Q: What chemical problem does this site on the DUF1905 domain-containing protein pose?

A: A minibinder must cover exposed aromatic side chains on strands and loops while accommodating the charged and polar groups around them. All structures and binding outcomes here come from computation, not experiment.

Q: The target sequence is: MSAAFTFTATVWLWNGDSAWHFISLPEDVADEIEAITHGHTRGFGSVPVEVRSADVTWKTSIFPDRKSGTYLLPLKKQVRQDLGGCEEDSRVTVTVRIREM

The starting binder is: RKLTKDDARIALMFLYAIAEQSEDKPDKAREAIQAVYDEVEKSGAEEIDFKDAIDILKRYFKKYGLDPEYLEKLLKQ

Structure prediction before any mutation:
């Protein structure tokens, strides 16, 4: 019943001392999510989501990024391992579904 | 290494997301991370040393009744 969004994005690394991995949502997907969740977000303006890629499913949150104008989706270590690796500049296809607020 | 405020915000958002899905006291960890975020937003500083940011996080984790070792687990994600 909840909205789901499928897209492909390129993995990038946080600009710091840790190799934290992210993908950015496309602008059109970000605009739809913002419209759906306006006024009902969690800390940092975050939106809780369930993410699926191939046969891997996990729960996380996406966060608005003022600089890019879209949402960031973190790829924690265990998820990267389950996907067989998600190194910098690789492309991943995900389906993002908004969870209950 | 020096972090801009934007770098620090992204770091805190990452840790918030990882803590949200943790089995170990996720509400307390998220509260501590949120408190650090609020502090950074009030700060006039344009940059922060990464080690200083970690020390601040450790102090807040302790303040919220969390083992600093829990923060170390989050940082390794």
């Amino acid at each position: 019943m909840s909205a789901a969004f499928t897209f492909t994005a390129t993995v990038w690394l946080w600009n710091g001392d840790s190799a934290w991995h992210f993908i950015s949502l496309p602008e059109d997907v970000a605009d739809e999510i913002e419209a759906i969740t306006h006024g009902h977000t969690r800390g940092f303006g975050s939106v809780p989501v369930e993410v699926r890629s191939a046969d891997v499913t996990w729960k996380t949150s996406i966060f608005p990024d003022r600089k890019s104008g879209t949402y960031l989706l973190p790829l924690k270590k265990q998820v990267r391992q389950d996907l067989g690796g998600c190194e910098e500049d690789s492309r991943v296809t995900v389906t993002v579904r908004i969870r209950e607020m | 290494r020096k972090l801009t405020k934007d770098d620090a915000r992204i770091a805190l958002m990452f840790l918030y997301a990882i803590a949200e899905q943790s089995e170990d006291k996720p509400d307390k960890a998220r509260e501590a991370i949120q408190a650090v975020y609020d502090e950074v937003e009030k700060s006039g500083a344009e940059e922060i040393d990464f080690k200083d940011a970690i020390d601040i996080l450790k102090r807040y984790f302790k303040k919220y009744g969390l083992d600093p070792e829990y923060l170390e687990k989050l940082l390794k994600q």

Beginning with this as the working design, what does R9W/Q21E do?

A: On the binder's first helix, R9 lies near the like-charged target R66, and Q21 rests against target K59 and T60. The mutant ranks about the same and is set aside. W9 packs against target F44 and R66, and E21 pairs with target K76, but a lost salt bridge from binder E20 may offset that.

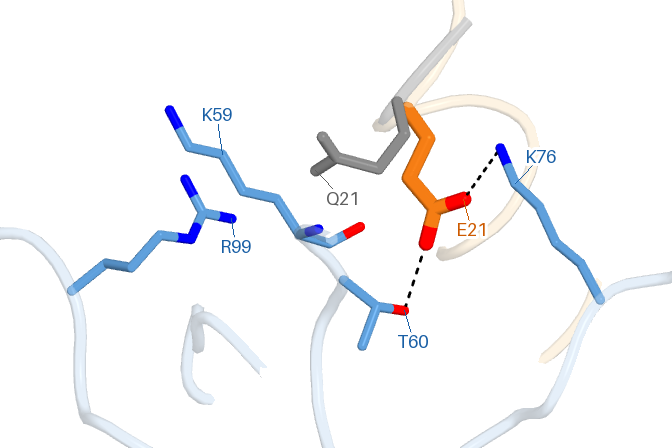
Q21E near target K59, T60 and K76, with the old side chain gray, the new one orange and target residues blue. Throughout, dashed lines are the polar contacts of just the one model drawn; the discussion ignores those that don't recur across predictions.

Q: And F14V/Q21A?

A: F14, also on the first helix, lies against target W20, F22 and P74, and Q21 against K59 and T60. This ranks lower. Valine keeps only W20 and alanine hardly reaches the target, so both probably leave surface uncovered.

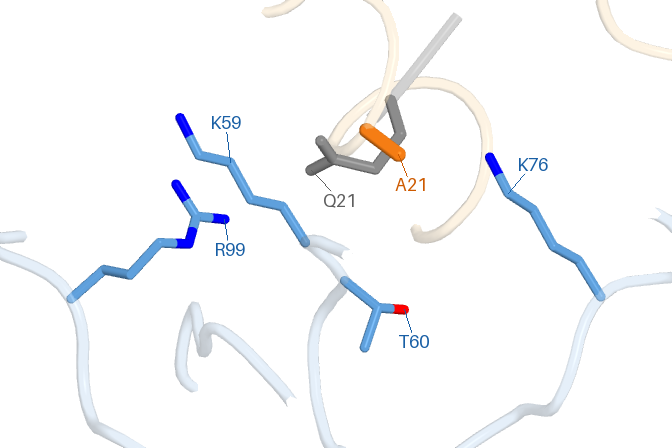
Q21A near target K59, T60 and K76.

Q: What about R9Y/I10K/L15I/I18A?

A: R9 neighbors target R66, I10 touches target W14, F22 and L72, L15 meets W20, and I18 meets K76. The rank holds level, and the working design stays. K10 loses F22 but gains target W12 and a salt bridge to D65, while A18 retreats, so gains and losses may cancel.

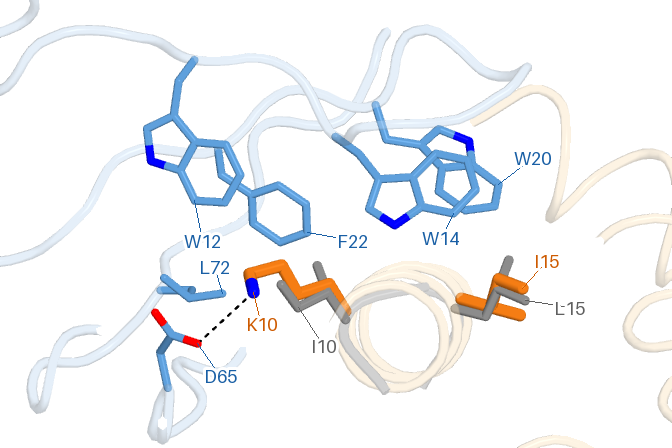
I10K and L15I near target W12, W14, W20 and D65.

Q: How does D7E/R9W/I10V/A11M fare?

A: D7 makes a backbone hydrogen bond with target W14, R9 neighbors target R66, I10 covers W14, F22 and L72, and A11 touches W14 and W20. Again the rank is essentially unchanged, and nothing is kept. W9 reaches target F44, while the other replacements preserve existing contacts.

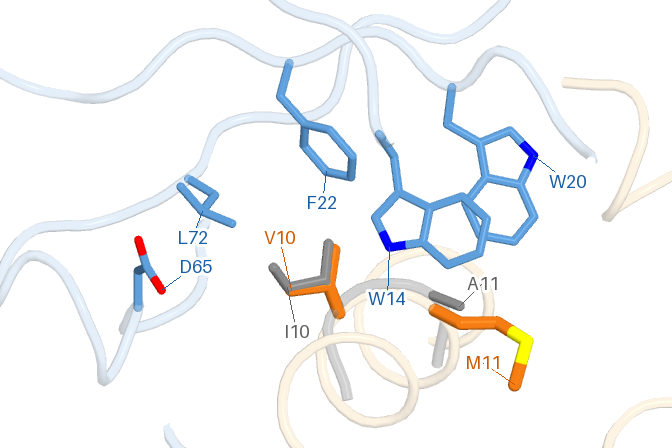
I10V and A11M near target W14, W20, F22 and L72.

Q: And A11M/A17V/Q21E?

A: A11 touches target W14 and W20, A17 touches F63, and Q21 meets K59 and T60. The mutant ranks higher and becomes the working design. M11 keeps both tryptophans, V17 meets target S61, and E21 hydrogen-bonds to target T60 and S61 and pairs with K76. Fuller packing and complementary charge may work together, since A11M and Q21E each appeared earlier without a gain.

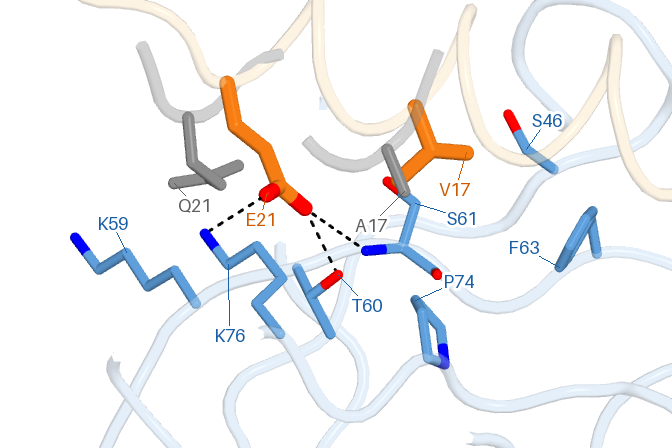
Q21E and A17V near target T60, S61, F63 and K76.

Q: What follows from R9D/Y16M/E20Y/F50N?

A: R9 touches target R66, Y16 lies on G43 and F44, E20 grazes R42, and F50, on the binder's third helix, covers target W14 and D17. It ranks far lower. No reliable binding arrangement emerges, so contacts cannot explain the drop, though losing two aromatic contacts could contribute.

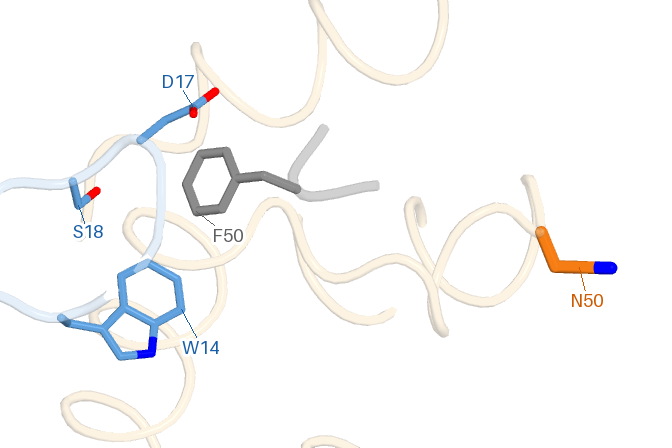
F50N laid onto the earlier design's pose, near target W14, D17 and S18.

Q: And L12F/F14S?

A: L12, on the first helix, grazes target F44, while F14 covers target W20, F22 and P74. The pair ranks lower. F12 still only grazes F44, and S14 keeps just W20. As with valine, a small side chain at 14 seems to underfill this hydrophobic patch.

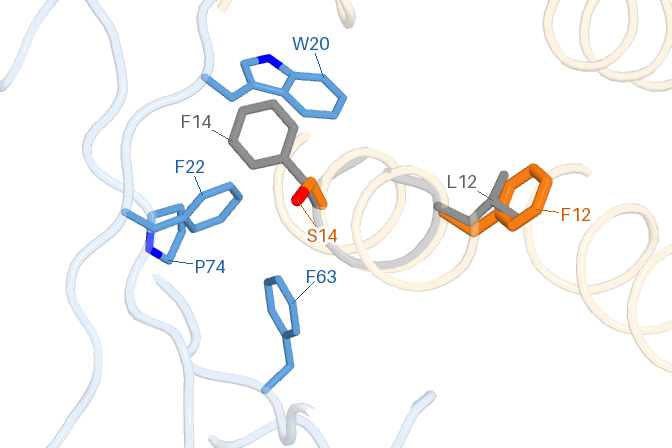
F14S and L12F with target W20, F22 and P74.

Q: What does R1K/F50E do?

A: R1, at the binder's tip, hydrogen-bonds to target N15 and touches G16, while F50 covers target W14 and D17. This ranks higher, and both replacements carry forward. K1 keeps only G16. E50 retains both contacts, adds G16 and hydrogen-bonds to the backbone of D17, which may outweigh their like charges.

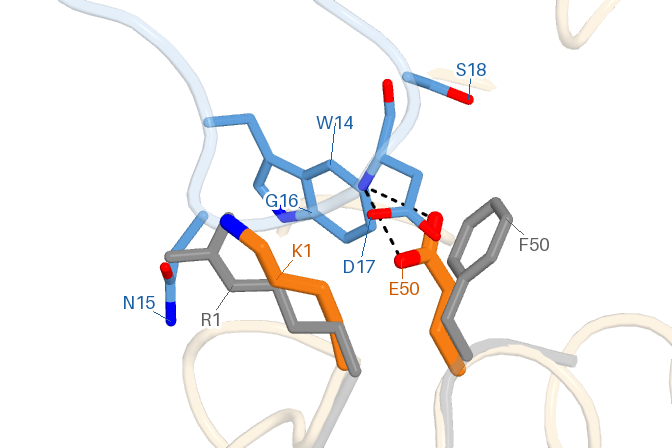
F50E and R1K beside target W14, N15, G16 and D17.

Q: And L3N/F14M?

A: L3, on a binder strand, rests on target W14, and F14 covers target W20, F22 and P74. The result ranks far lower. M14 keeps those partners and adds target K76, but N3 leaves W14 and neighboring contacts rearrange. Losing that hydrophobic anchor is a plausible cause, although flexible methionine may also fit less well than a ring.

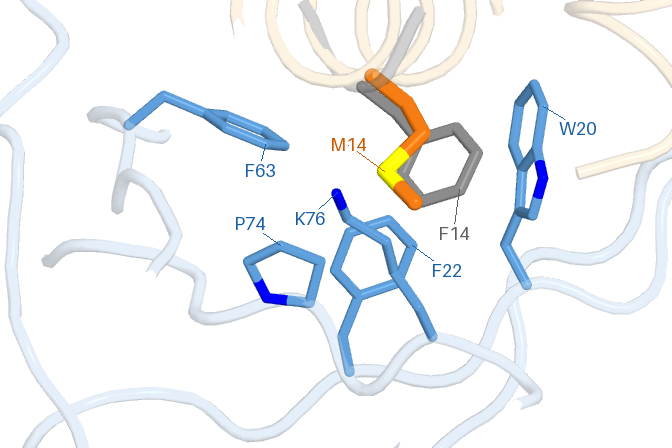
F14M near target W20, F22, P74 and K76.

Q: What about K1M/R9W/M13G/I18M?

A: K1 touches target G16, R9 touches R66, M13 lies on F44 and F63, and I18 meets K76. The mutant ranks higher and is the new working design. M1 adds target N15, and M18 adds P74. W9 packs against target F44 and R66 and hydrogen-bonds to the P64 backbone. Tryptophan brought no gain in earlier combinations, so glycine, one helical turn away, may be making room for it.

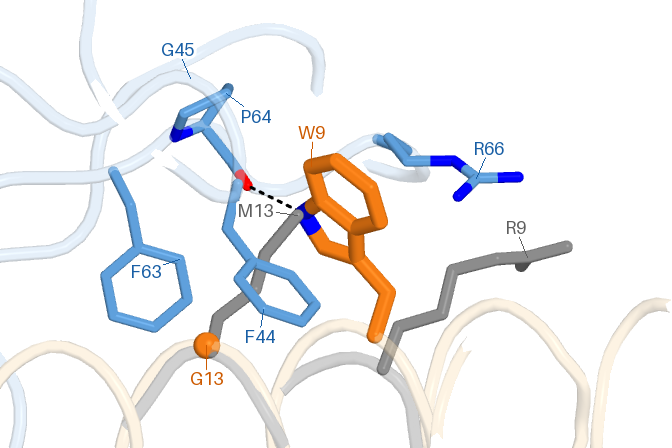
R9W and M13G near target F44, F63, P64 and R66.

Q: And G13I/Q77Y?

A: G13 only brushes target F44 and F63, and the terminal Q77 makes backbone hydrogen bonds with target K77 and R80. This ranks far lower. I13 packs against both phenylalanines, but W9 loses F44 and its P64 bond, suggesting crowding. Y77 also loses the terminal bonds, so either replacement could be responsible.

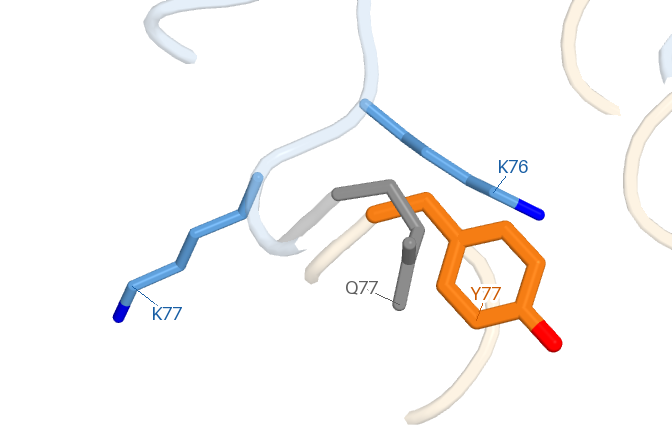
Q77Y near target K76 and K77.

Q: How does M11Q/M18R/E21K fare?

A: M11 covers target W14 and W20, M18 covers P74 and K76, and E21 touches T60 and pairs with K76. It ranks far lower, with no dependable model of the complex. Two positive charges near target K76 would probably be repelled, and glutamine is a more polar cover for tryptophans.

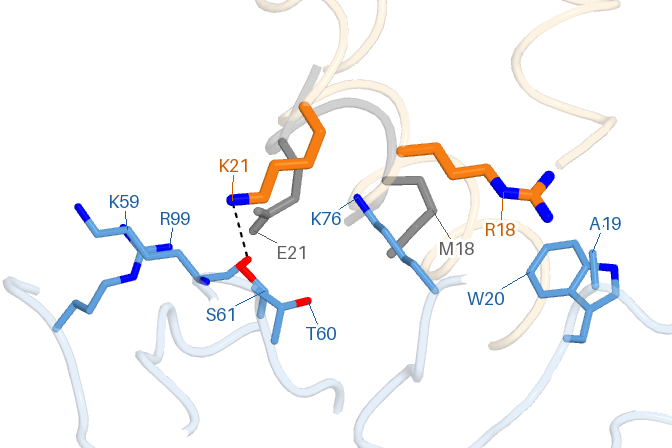
E21K and M18R near target K59, T60 and K76.

Q: And E20D/K76S?

A: E20 pairs with target R42 and hydrogen-bonds to S61, while the binder's K76, on its fourth helix, grazes target K77. The rank stays level, so neither is adopted. The shorter D20 keeps the salt bridge but loses S61, a bond that seems dispensable here. S76 remains marginal.

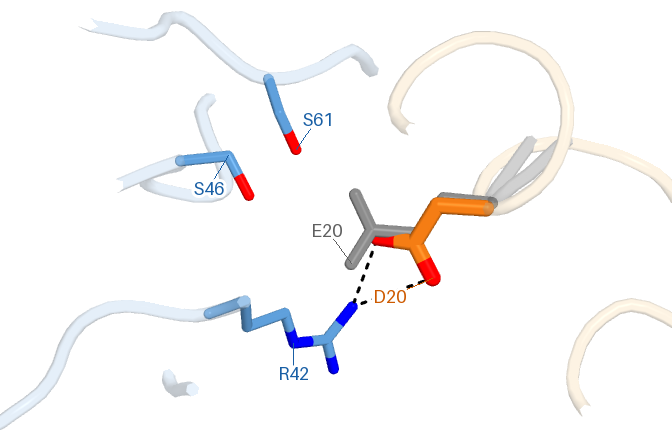
E20D near target R42, S46 and S61.

Q: What does L12F/K76S do?

A: L12 now packs against target F44, and binder K76 grazes target K77. The pair ranks higher and carries forward. F12 rests on F44, which binder Q34 also reaches as I33 lets go, and S76 still hardly touches the target. Ring against ring may help, and serine removes a positive charge near a lysine, but neither replacement is tested alone.

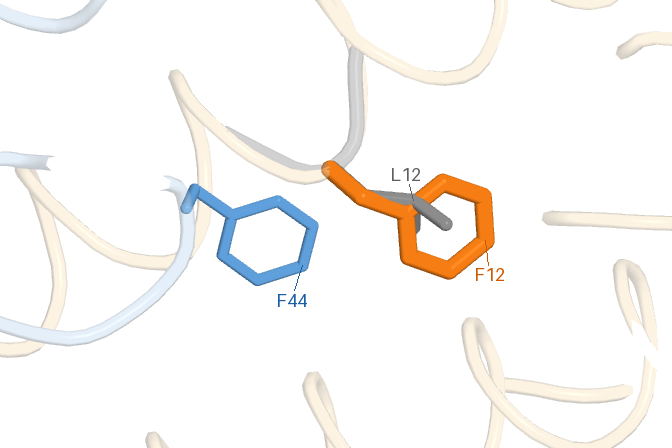
L12F beside target F44.

Q: And S43N/A53V?

A: These binder residues, on the second and third helices, have no lasting target contact. The mutant ranks about the same and is not kept. Neither new side chain engages the target, which probably explains the indifference.

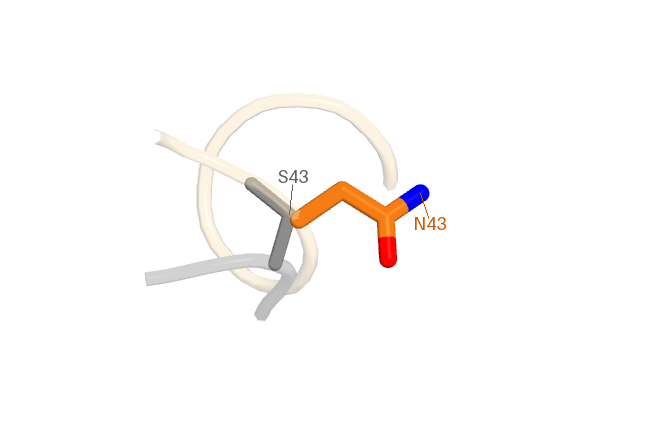
S43N, with no target residue close enough to draw.

Q: What about G13N/Y16F/M18I/Y37Q?

A: G13 brushes target F44 and F63, Y16 packs on G43 and F44 and hydrogen-bonds to the G43 backbone, M18 covers P74 and K76, and Y37, on the second helix, touches F44. This ranks lower. N13 meets both phenylalanines and Q37 keeps F44, but F16, lacking a hydroxyl, loses G43, and I18 loses P74. Those losses may add up.

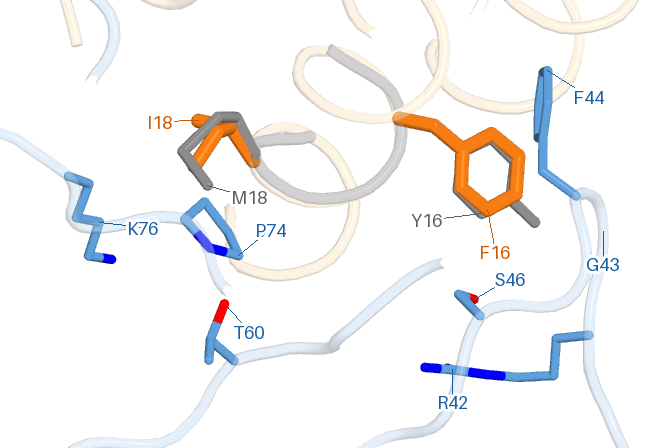
Y16F and M18I near target G43, F44, P74 and K76.

Q: And F14Y/L15Q/E21K/L74A?

A: F14 covers target W20, F22 and P74, L15 touches W20, binder L74 grazes it, and E21 binds target T60 and K76. It ranks far lower. Y14 keeps its partners and A74 stays marginal, but Q15 slips from W20 and K21 loses the hydrogen bond and salt bridge. Charge reversal and a more polar face probably both hurt.

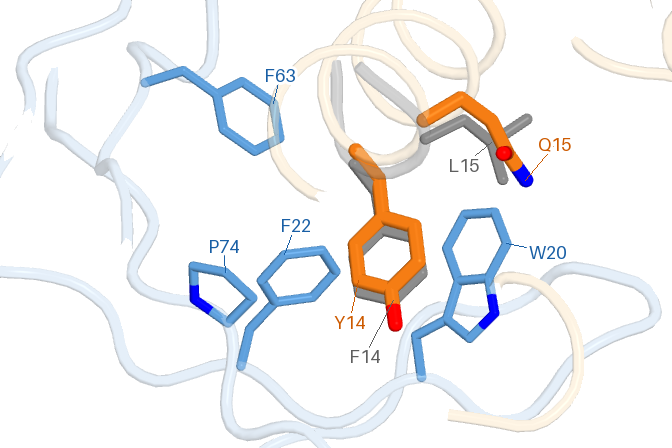
F14Y and L15Q near target W20, F22 and P74.

Q: Which design is best overall?

A: The working design reached with L12F/K76S, which ranks far higher than the start and has a confidently predicted interface.

Its sequence is: MKLTKDDAWIMFGFLYVMAEESEDKPDKAREAIQAVYDEVEKSGAEEIDEKDAIDILKRYFKKYGLDPEYLEKLLSQ

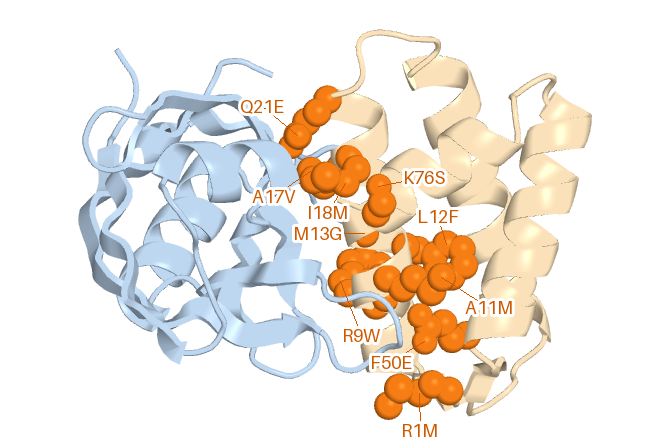
The final complex, target pale blue and binder pale orange, with side chains that differ from the start as orange spheres.

Q: What does this target want from a binder?

A: The predictions favor a hydrophobic first helix with polar edges, though every inference rests on combined replacements. Binder L3, I10, M11, F14, L15 and M18 cover the target's W14, W20, F22 and P74 surface, with phenylalanine preferred at 14 and some latitude at 10. Aromatic W9, F12, Y16 and Y37 gather around target F44, apparently helped by little bulk at 13.

At the edges, they favor acids at binder 20 and 21 facing target R42 and K76, hydrogen bonds from binder Y16 and E50 to the target backbone, and intact backbone bonds at binder Q77. They disfavor mutants that shrink 14, crowd 13, make 3, 11 or 15 polar, or put positive charge at 18 or 21.